Interviewer: The target is a cupin from Caulobacter.

Target sequence: MFRTALLVSSAFAASAALAQGAPVATPRGSFTATNSGQPIMPPAGPVQVTVQTVTFAAGAVLPAHRHPYTRYGYVLSGRIRVDNLGTGQSEVFATGQPVIEAIGQWHSGTALEPTTLLVIDQVPPGQGNIEMKPR

Starting minibinder: MEDEEDKESSKKSDAREIAHSLISYLKNVGNVELVMEFVRSLNDEDVKYFLKVIEKAKKKEKDEKFRKLLEELIKKVKKLLRRRRRRRRRRR

The two are predicted to dock like this:
Amino acid sequence: MFRTALLVSSAFAASAALAQGAPVATPRGSFTATNSGQPIMPPAGPVQVTVQTVTFAAGAVLPAHRHPYTRYGYVLSGRIRVDNLGTGQSEVFATGQPVIEAIGQWHSGTALEPTTLLVIDQVPPGQGNIEMKPR
Amino acid sequence: MEDEEDKESSKKSDAREIAHSLISYLKNVGNVELVMEFVRSLNDEDVKYFLKVIEKAKKKEKDEKFRKLLEELIKKVKKLLRRRRRRRRRRR
């Protein structure tokens, strides 16, 4: 009963579902904007959806790049810092957090500990979704 | 001469940072195709520089597993450069 009862209220239905063997749904977020506040604008036409998991060792750094199309991430485990080079903002994402990646904005990433991401791309067929920052 | 040195120094610094990050990424993910996703976004000059760096890294690498990953990456980067050369010739 301790003060965790209030936070468990959103998981209250989940606890009842487990007791009855029913499916359990745990919300992880609902978004209309990217990490940087842009509207989420998927490609207008048909897309190829690519799903992959990526594991980073602690301290791994991705060079500056951008995604011309939508990319959704989810931290399966760990902690990663994303530095948006256009806005100057930094954000840390940890286990259980979705990452609604900025579209078309230069950024870099640093794994602050061993990190595994689920990554889902929506891209017009035949297109890549990474552009390295030019000089 | 000063402009050329500044331009070369700045370009080499950027290319070195890119190469370091991609080698770290390869070690982290153990999957050459994931690294190639980034490499394909680079211009020819940066890809050629990266090739030199990974060839040198392979020669110094003591871990046999990672050395084989570098070998595979080298093969794919060379293939990318050959494919880009053929595309330029067709535009003639």

Designer: Every structure and binding outcome here comes from a model, and none is a measurement.

Interviewer: True or false: the binder's Leu42→Ile variant binds less tightly than the starting design.

Designer: False; it is predicted to bind more tightly. Both side chains rest against target Met132 from the loop after the binder's second helix. Isoleucine branches closer to the backbone and may fit there better. Binder Glu37 also no longer sits near the like charge of target Asp121, which could help. This variant becomes the baseline.

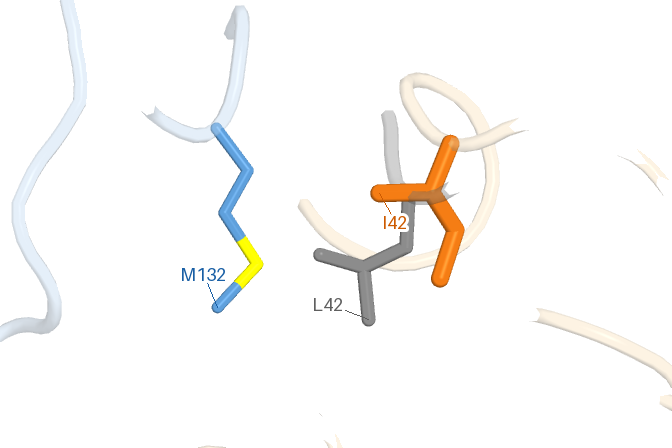
Leu42→Ile beside target Met132, with the old side chain gray, the new one orange and target residues blue. Each close-up shows one of several predicted models, with close polar atoms joined by dashes; the text goes by what most predictions agree on, which may be fewer bonds.

Interviewer: What's the likely effect of Glu17→Gln?

Designer: Likely a large loss in binding. Glu17, in the binder's first helix, lies against target Arg135, and with glutamine the model finds no reliable placement for the binder. Removing a negative charge beside arginine may cost some attraction, although the original contact is not a salt bridge. Glu17 stays.

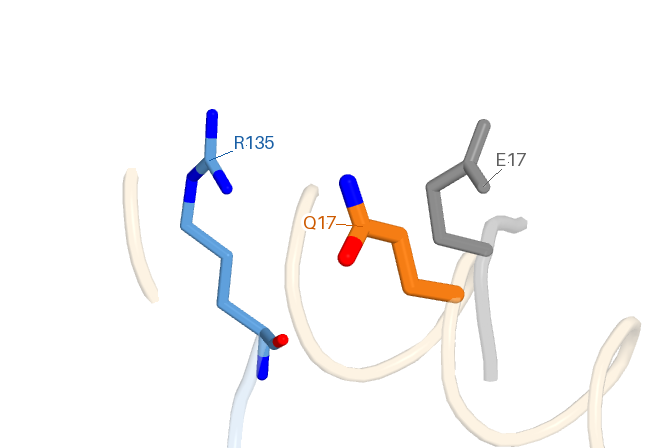
Glu17→Gln with target Arg135.

Interviewer: How does Ile42→Ala compare with the baseline in affinity?

Designer: It falls far short in the prediction, with no dependable bound arrangement. Alanine's methyl group probably cannot cover target Met132 as leucine and isoleucine do, so we keep Ile42.

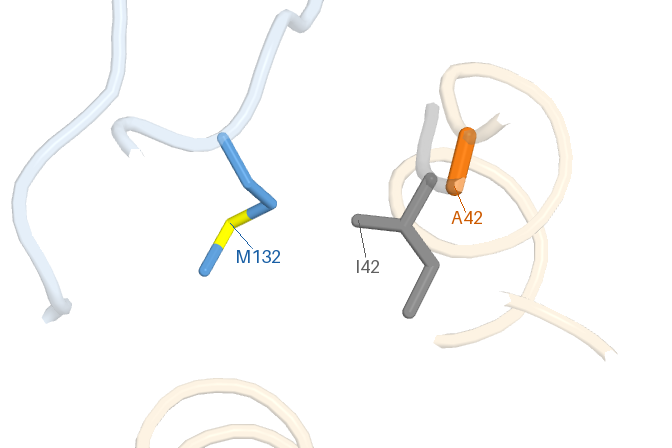
Ile42→Ala with target Met132.

Interviewer: True or false: combining Tyr25→Ile, Phe38→Ile and Ser41→Thr weakens binding.

Designer: True, it is predicted to bind far less tightly, and its position becomes uncertain. In the baseline, binder Tyr25 meets target Phe56, Leu62 and Pro63, while binder Phe38 meets target Pro63, His65, Ile130 and Met132. Binder Ser41 touches target Glu131 and hydrogen-bonds to the Met132 backbone. The variant removes two aromatic rings and puts three β-branched residues into helices, but the blame cannot be divided. None is kept.

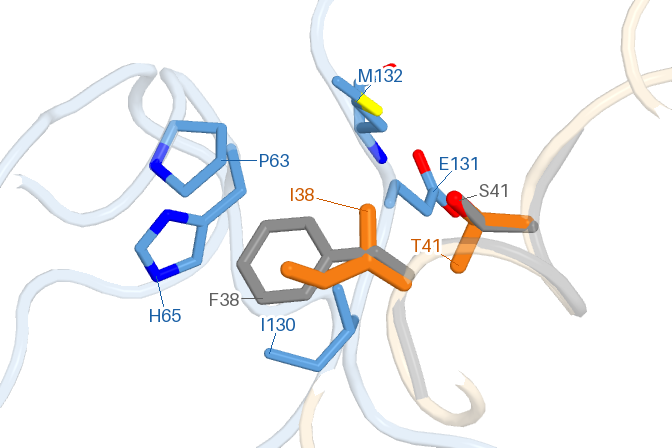
Phe38→Ile and Ser41→Thr laid onto the earlier design's pose, with target Pro63, His65, Ile130, Glu131 and Met132.

Interviewer: What should we expect from Phe38→Leu alone?

Designer: A large predicted loss, with no convincing complex. From the binder's second helix, the phenyl ring spans target Pro63 and His65 on one side and Ile130 and Met132 on the other. Leucine is hydrophobic too, but presumably lacks the reach and flat face to join those stretches. Phe38 remains.

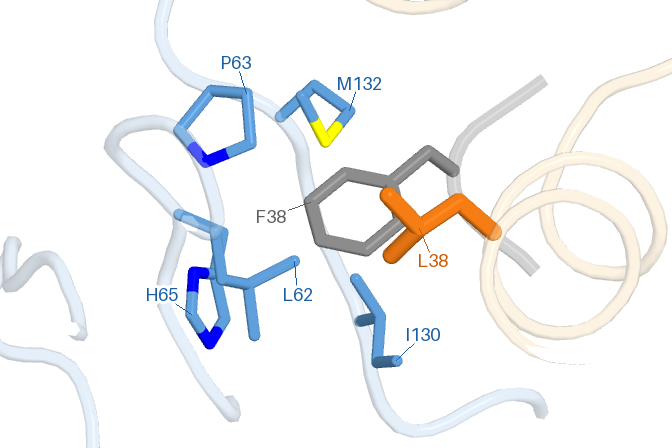
Phe38→Leu among target Leu62, Pro63, His65, Ile130 and Met132.

Interviewer: Where does Leu34→Ile stand against the baseline?

Designer: Far below it in predicted affinity. Leu34, also in the binder's second helix, leans on Val54 in a target strand, and the variant has no clear docking position. Moving the branch toward the backbone may spoil the fit or strain the helix, though that contact hardly explains so large a drop. We keep leucine.

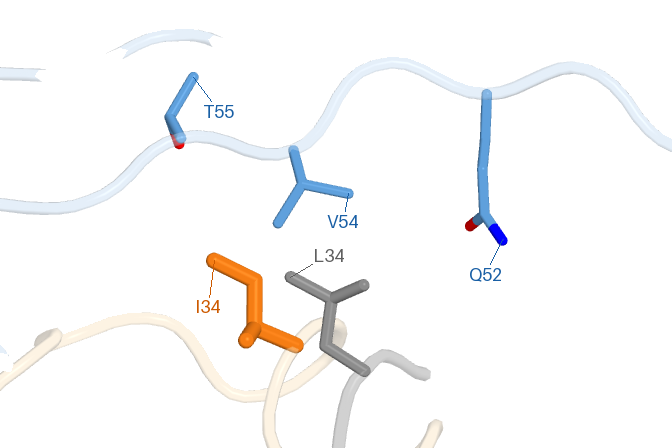
Leu34→Ile near target Gln52, Val54 and Thr55.

Interviewer: True or false: the Leu34→Asp variant binds less tightly than the baseline.

Designer: True, and by a wide predicted margin. The model again cannot place the binder with confidence. Aspartate would offer a short, charged group to target Val54 in place of a nonpolar one. Together with the isoleucine result, this suggests that both leucine's shape and its hydrophobicity matter, and it stays.

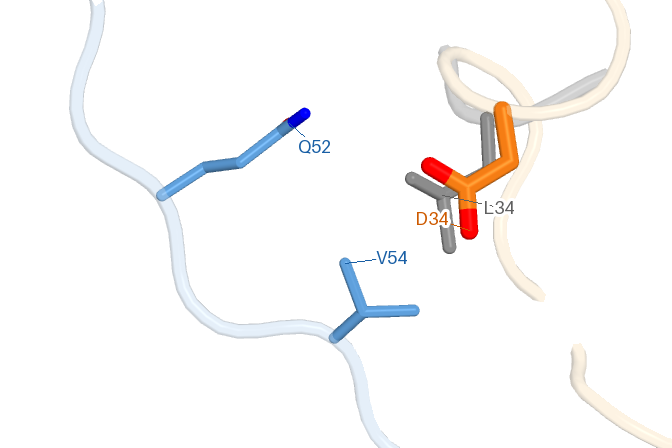
Leu34→Asp laid onto the earlier design's pose, with target Gln52 and Val54.

Interviewer: What's the likely effect of Asn28→Gly?

Designer: Likely a large gain in binding. Asn28, in the binder's first helix, rests against target Ala60. Glycine instead makes a backbone-to-backbone hydrogen bond with target Ala57. Having no side chain, and more freedom in its backbone angles, probably lets it approach that target loop closely. The baseline now carries both Ile42 and Gly28.

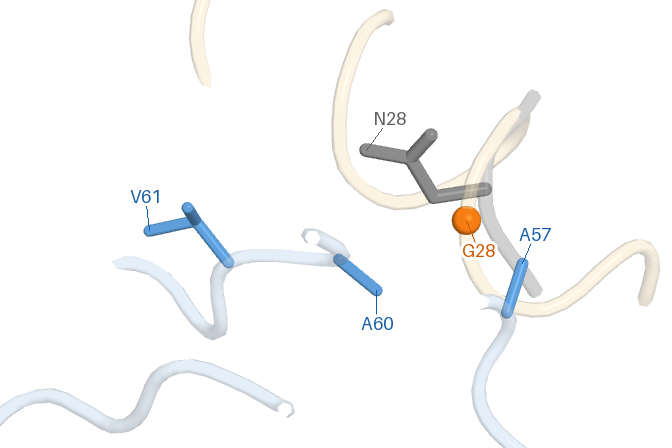
Asn28→Gly beside target Ala57, Ala60 and Val61.

Interviewer: How does Val29→Thr compare with that baseline?

Designer: It is modelled as much weaker. Binder Val29, next to the glycine, sits against target Phe56, whereas threonine only grazes target Val54 and Thr55. The two side chains are nearly the same shape, so the likely problem is exchanging a methyl for a hydroxyl beside an aromatic ring. Valine is retained.

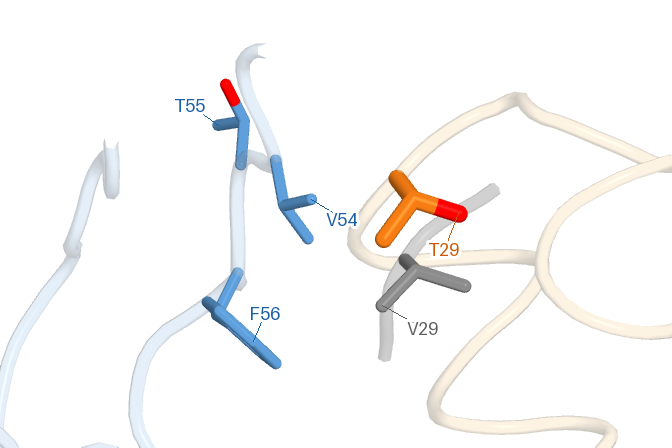
Val29→Thr with target Val54, Thr55 and Phe56.

Interviewer: True or false: Asp14→Tyr lowers affinity relative to the baseline.

Designer: True, it is predicted to bind less tightly, though the loss is not drastic. Asp14, in the binder's first helix, lies against target Arg135. Tyrosine keeps that contact, adds target Pro134 and hydrogen-bonds to the backbone of target Lys133. Binder Asp46 also gains a salt bridge with target Arg135. Those additions don't explain a loss; perhaps the negative charge at position 14 is worth more. Asp14 stays.

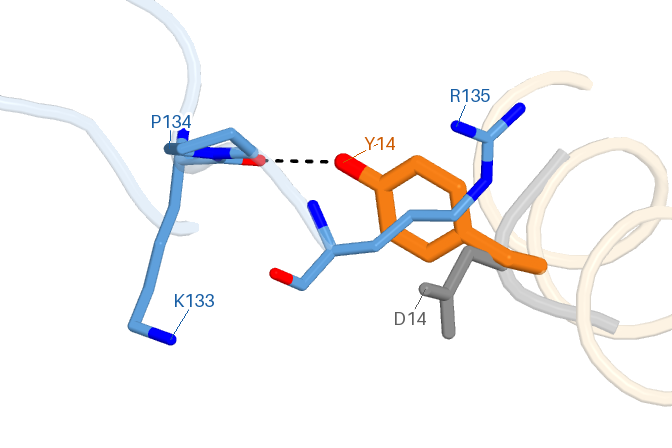
Asp14→Tyr with target Lys133, Pro134 and Arg135.

Interviewer: What is likely to happen with Leu22→Ala, Val29→Ala and Ser41→Asn together?

Designer: A large drop in predicted binding, and the binder shifts on the target. Binder Ala22 still reaches target Met132, as leucine does, but Ala29 merely brushes the region around target Phe56. Asn41 hydrogen-bonds to the backbone of target Gly128 instead of Met132.

Binder Tyr25 picks up target His65, Ile130 and Met132, but the bond from binder Gly28 to target Ala57 disappears, and binder Ser21 and Phe38 lose target Pro63. The new contacts apparently don't repay the old ones. No single mutation can be blamed, and none is carried forward.

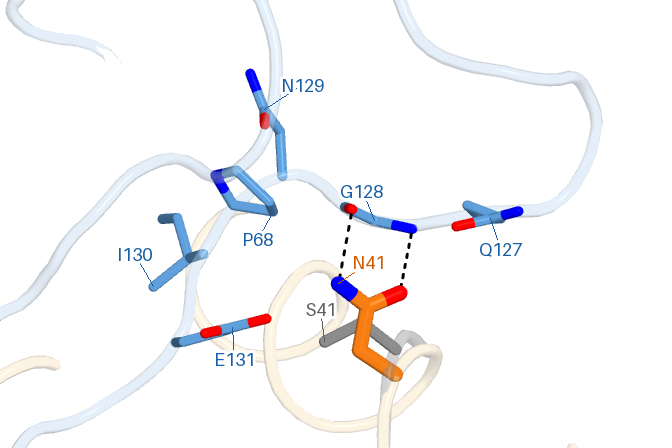
Ser41→Asn with the old binder laid onto the new pose, near target Pro68, Gln127, Gly128, Asn129, Ile130 and Glu131.

Interviewer: How does a variant with Gly28→Lys, Leu34→Ala and Glu37→Met measure up?

Designer: Its predicted affinity is far below the baseline's, and no trustworthy pose emerges. Lysine adds bulk where glycine approaches target Ala57, alanine shortens the side chain facing target Val54, and methionine replaces the acidic residue lying on target Ile130. Any of these could contribute. The baseline is unchanged.

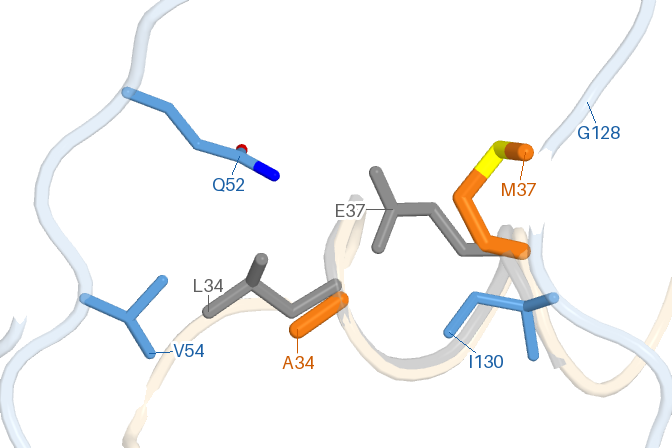
Glu37→Met and Leu34→Ala laid onto the earlier design's pose, with target Gln52, Val54, Gly128 and Ile130.

Interviewer: True or false: Gly28→Ser, Val29→Ala and Glu37→Gln together weaken binding.

Designer: True, greatly so in the prediction. Binder Ser28 touches target Ala60, as asparagine does, in place of glycine's bond to Ala57. Binder Ala29 trades target Phe56 for a glancing contact with Thr55, and binder Gln37 hydrogen-bonds to target Gln52 instead of lying on Ile130. This fits the earlier results at positions 28 and 29, without isolating a cause. All three are dropped.

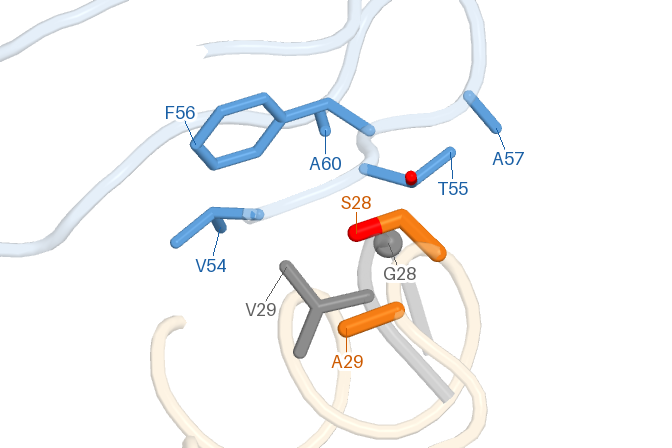
Gly28→Ser and Val29→Ala with target Val54, Thr55, Phe56, Ala57 and Ala60.

Interviewer: What's the likely effect of Glu37→Trp?

Designer: Likely a large loss in binding, with the docking left unresolved. Glu37, in the binder's second helix, rests on target Ile130, and in the starting design it also forms a salt bridge with target Arg71. Tryptophan may be too bulky, or the site may favor a negative charge. Glutamate stays.

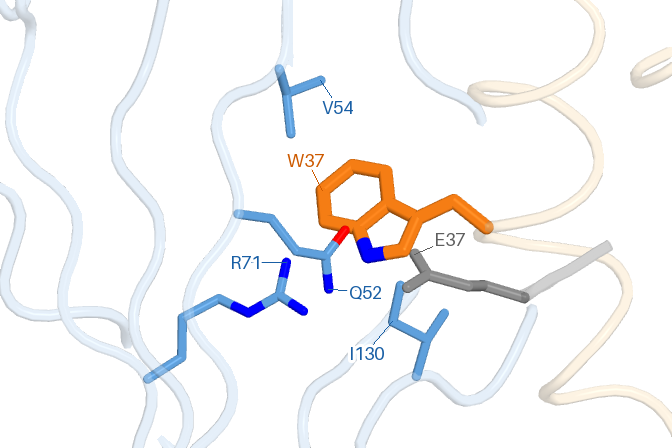
Glu37→Trp near target Gln52, Val54, Arg71 and Ile130.

Interviewer: How does Phe38→Tyr compare with the baseline?

Designer: It falls far short in computed affinity, and the model settles on no clear complex. Tyrosine keeps the ring that meets target Pro63, His65, Ile130 and Met132, but its hydroxyl may lack room or a hydrogen-bond partner. With leucine also faring poorly, the site seems selective for both shape and polarity. We keep Phe38.

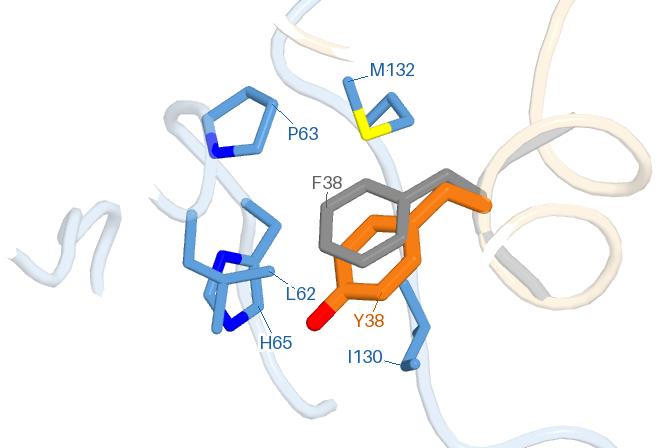
Phe38→Tyr among target Leu62, Pro63, His65, Ile130 and Met132.

Interviewer: True or false: a variant with Ile18→Leu, Glu37→Leu and Phe38→Glu binds less tightly.

Designer: True; predicted binding is much weaker, with no reliable placement. The mutations reshape binder Ile18's contact with target Met132, remove the charge beside target Ile130, and put a carboxylate in the phenyl ring's largely nonpolar site. That last change is a natural suspect, given the other results at position 38, but it isn't tested alone. None is kept.

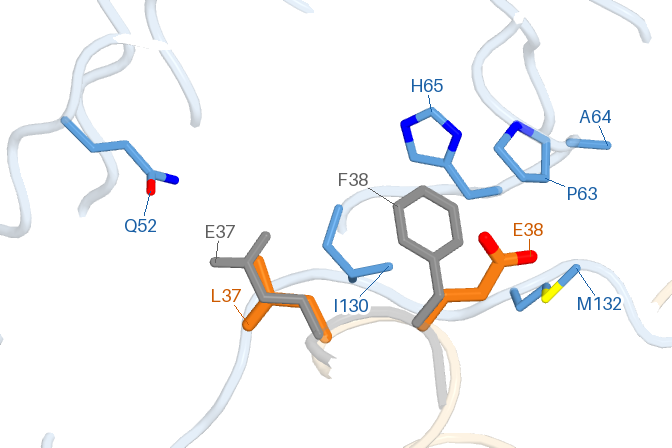
Phe38→Glu and Glu37→Leu laid onto the earlier design's pose, with target Gln52, Pro63, Ala64, His65, Ile130 and Met132.

Interviewer: What should we expect from Ser21→Glu, Tyr25→Leu and Leu51→Tyr together?

Designer: A predicted gain in binding. In the binder's first helix, Glu21 keeps serine's contact with target Pro63 and, being longer, also reaches Met132. Leu25 covers target Leu62 and Pro63 just as tyrosine does, so a ring seems unnecessary there. Position 51, in the binder's third helix, has no consistent target contact before or after.

Elsewhere, binder Glu37 regains its salt bridge with target Arg71, and binder Phe38 adds target Leu62. The interface may be settling more snugly, but no one mutation can take the credit. All three enter the baseline.

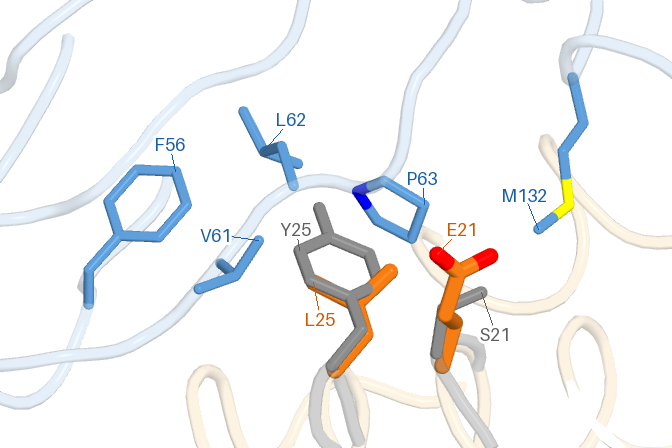
Tyr25→Leu and Ser21→Glu with target Phe56, Val61, Leu62, Pro63 and Met132.

Interviewer: Which design is best overall?

Designer: That one, carrying Ser21→Glu, Tyr25→Leu, Asn28→Gly, Leu42→Ile and Leu51→Tyr. It is predicted to bind far better than the starting design, and its interface is modelled with confidence.

Final sequence: MEDEEDKESSKKSDAREIAHELISLLKGVGNVELVMEFVRSINDEDVKYFYKVIEKAKKKEKDEKFRKLLEELIKKVKKLLRRRRRRRRRRR

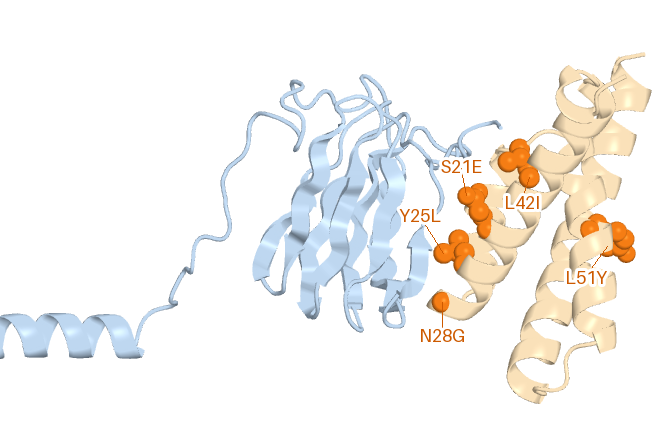
The whole final complex, with the target pale blue, the binder pale orange and side chains that differ from the start as orange spheres.

Interviewer: What does this target want from a binder?

Designer: The predictions favor closely fitted nonpolar packing from two helices. Binder Phe38 is central, joining target Leu62, Pro63 and His65 to Ile130 and Met132. Binder Ile18, Leu22, Ile42 and the stalk of Glu21 gather around target Met132, while binder Ser41 bonds to its backbone. Along the target's strands, the favored binder residues are Leu25 over Leu62 and Pro63, Val29 against Val54 and Phe56, and leucine at position 34. Glycine is favored at binder position 28, where the backbone bonds to target Ala57.

They also favor keeping the binder's acidic residues: Asp14 and Glu17 toward target Arg135, and Glu37 toward target Arg71. They argue against a side chain at 28, a polar group at 29 or 34, and shrinking 42. Even conservative swaps at 34 and 38 are predicted to be costly, and extra contacts alone do not ensure tighter modelled binding.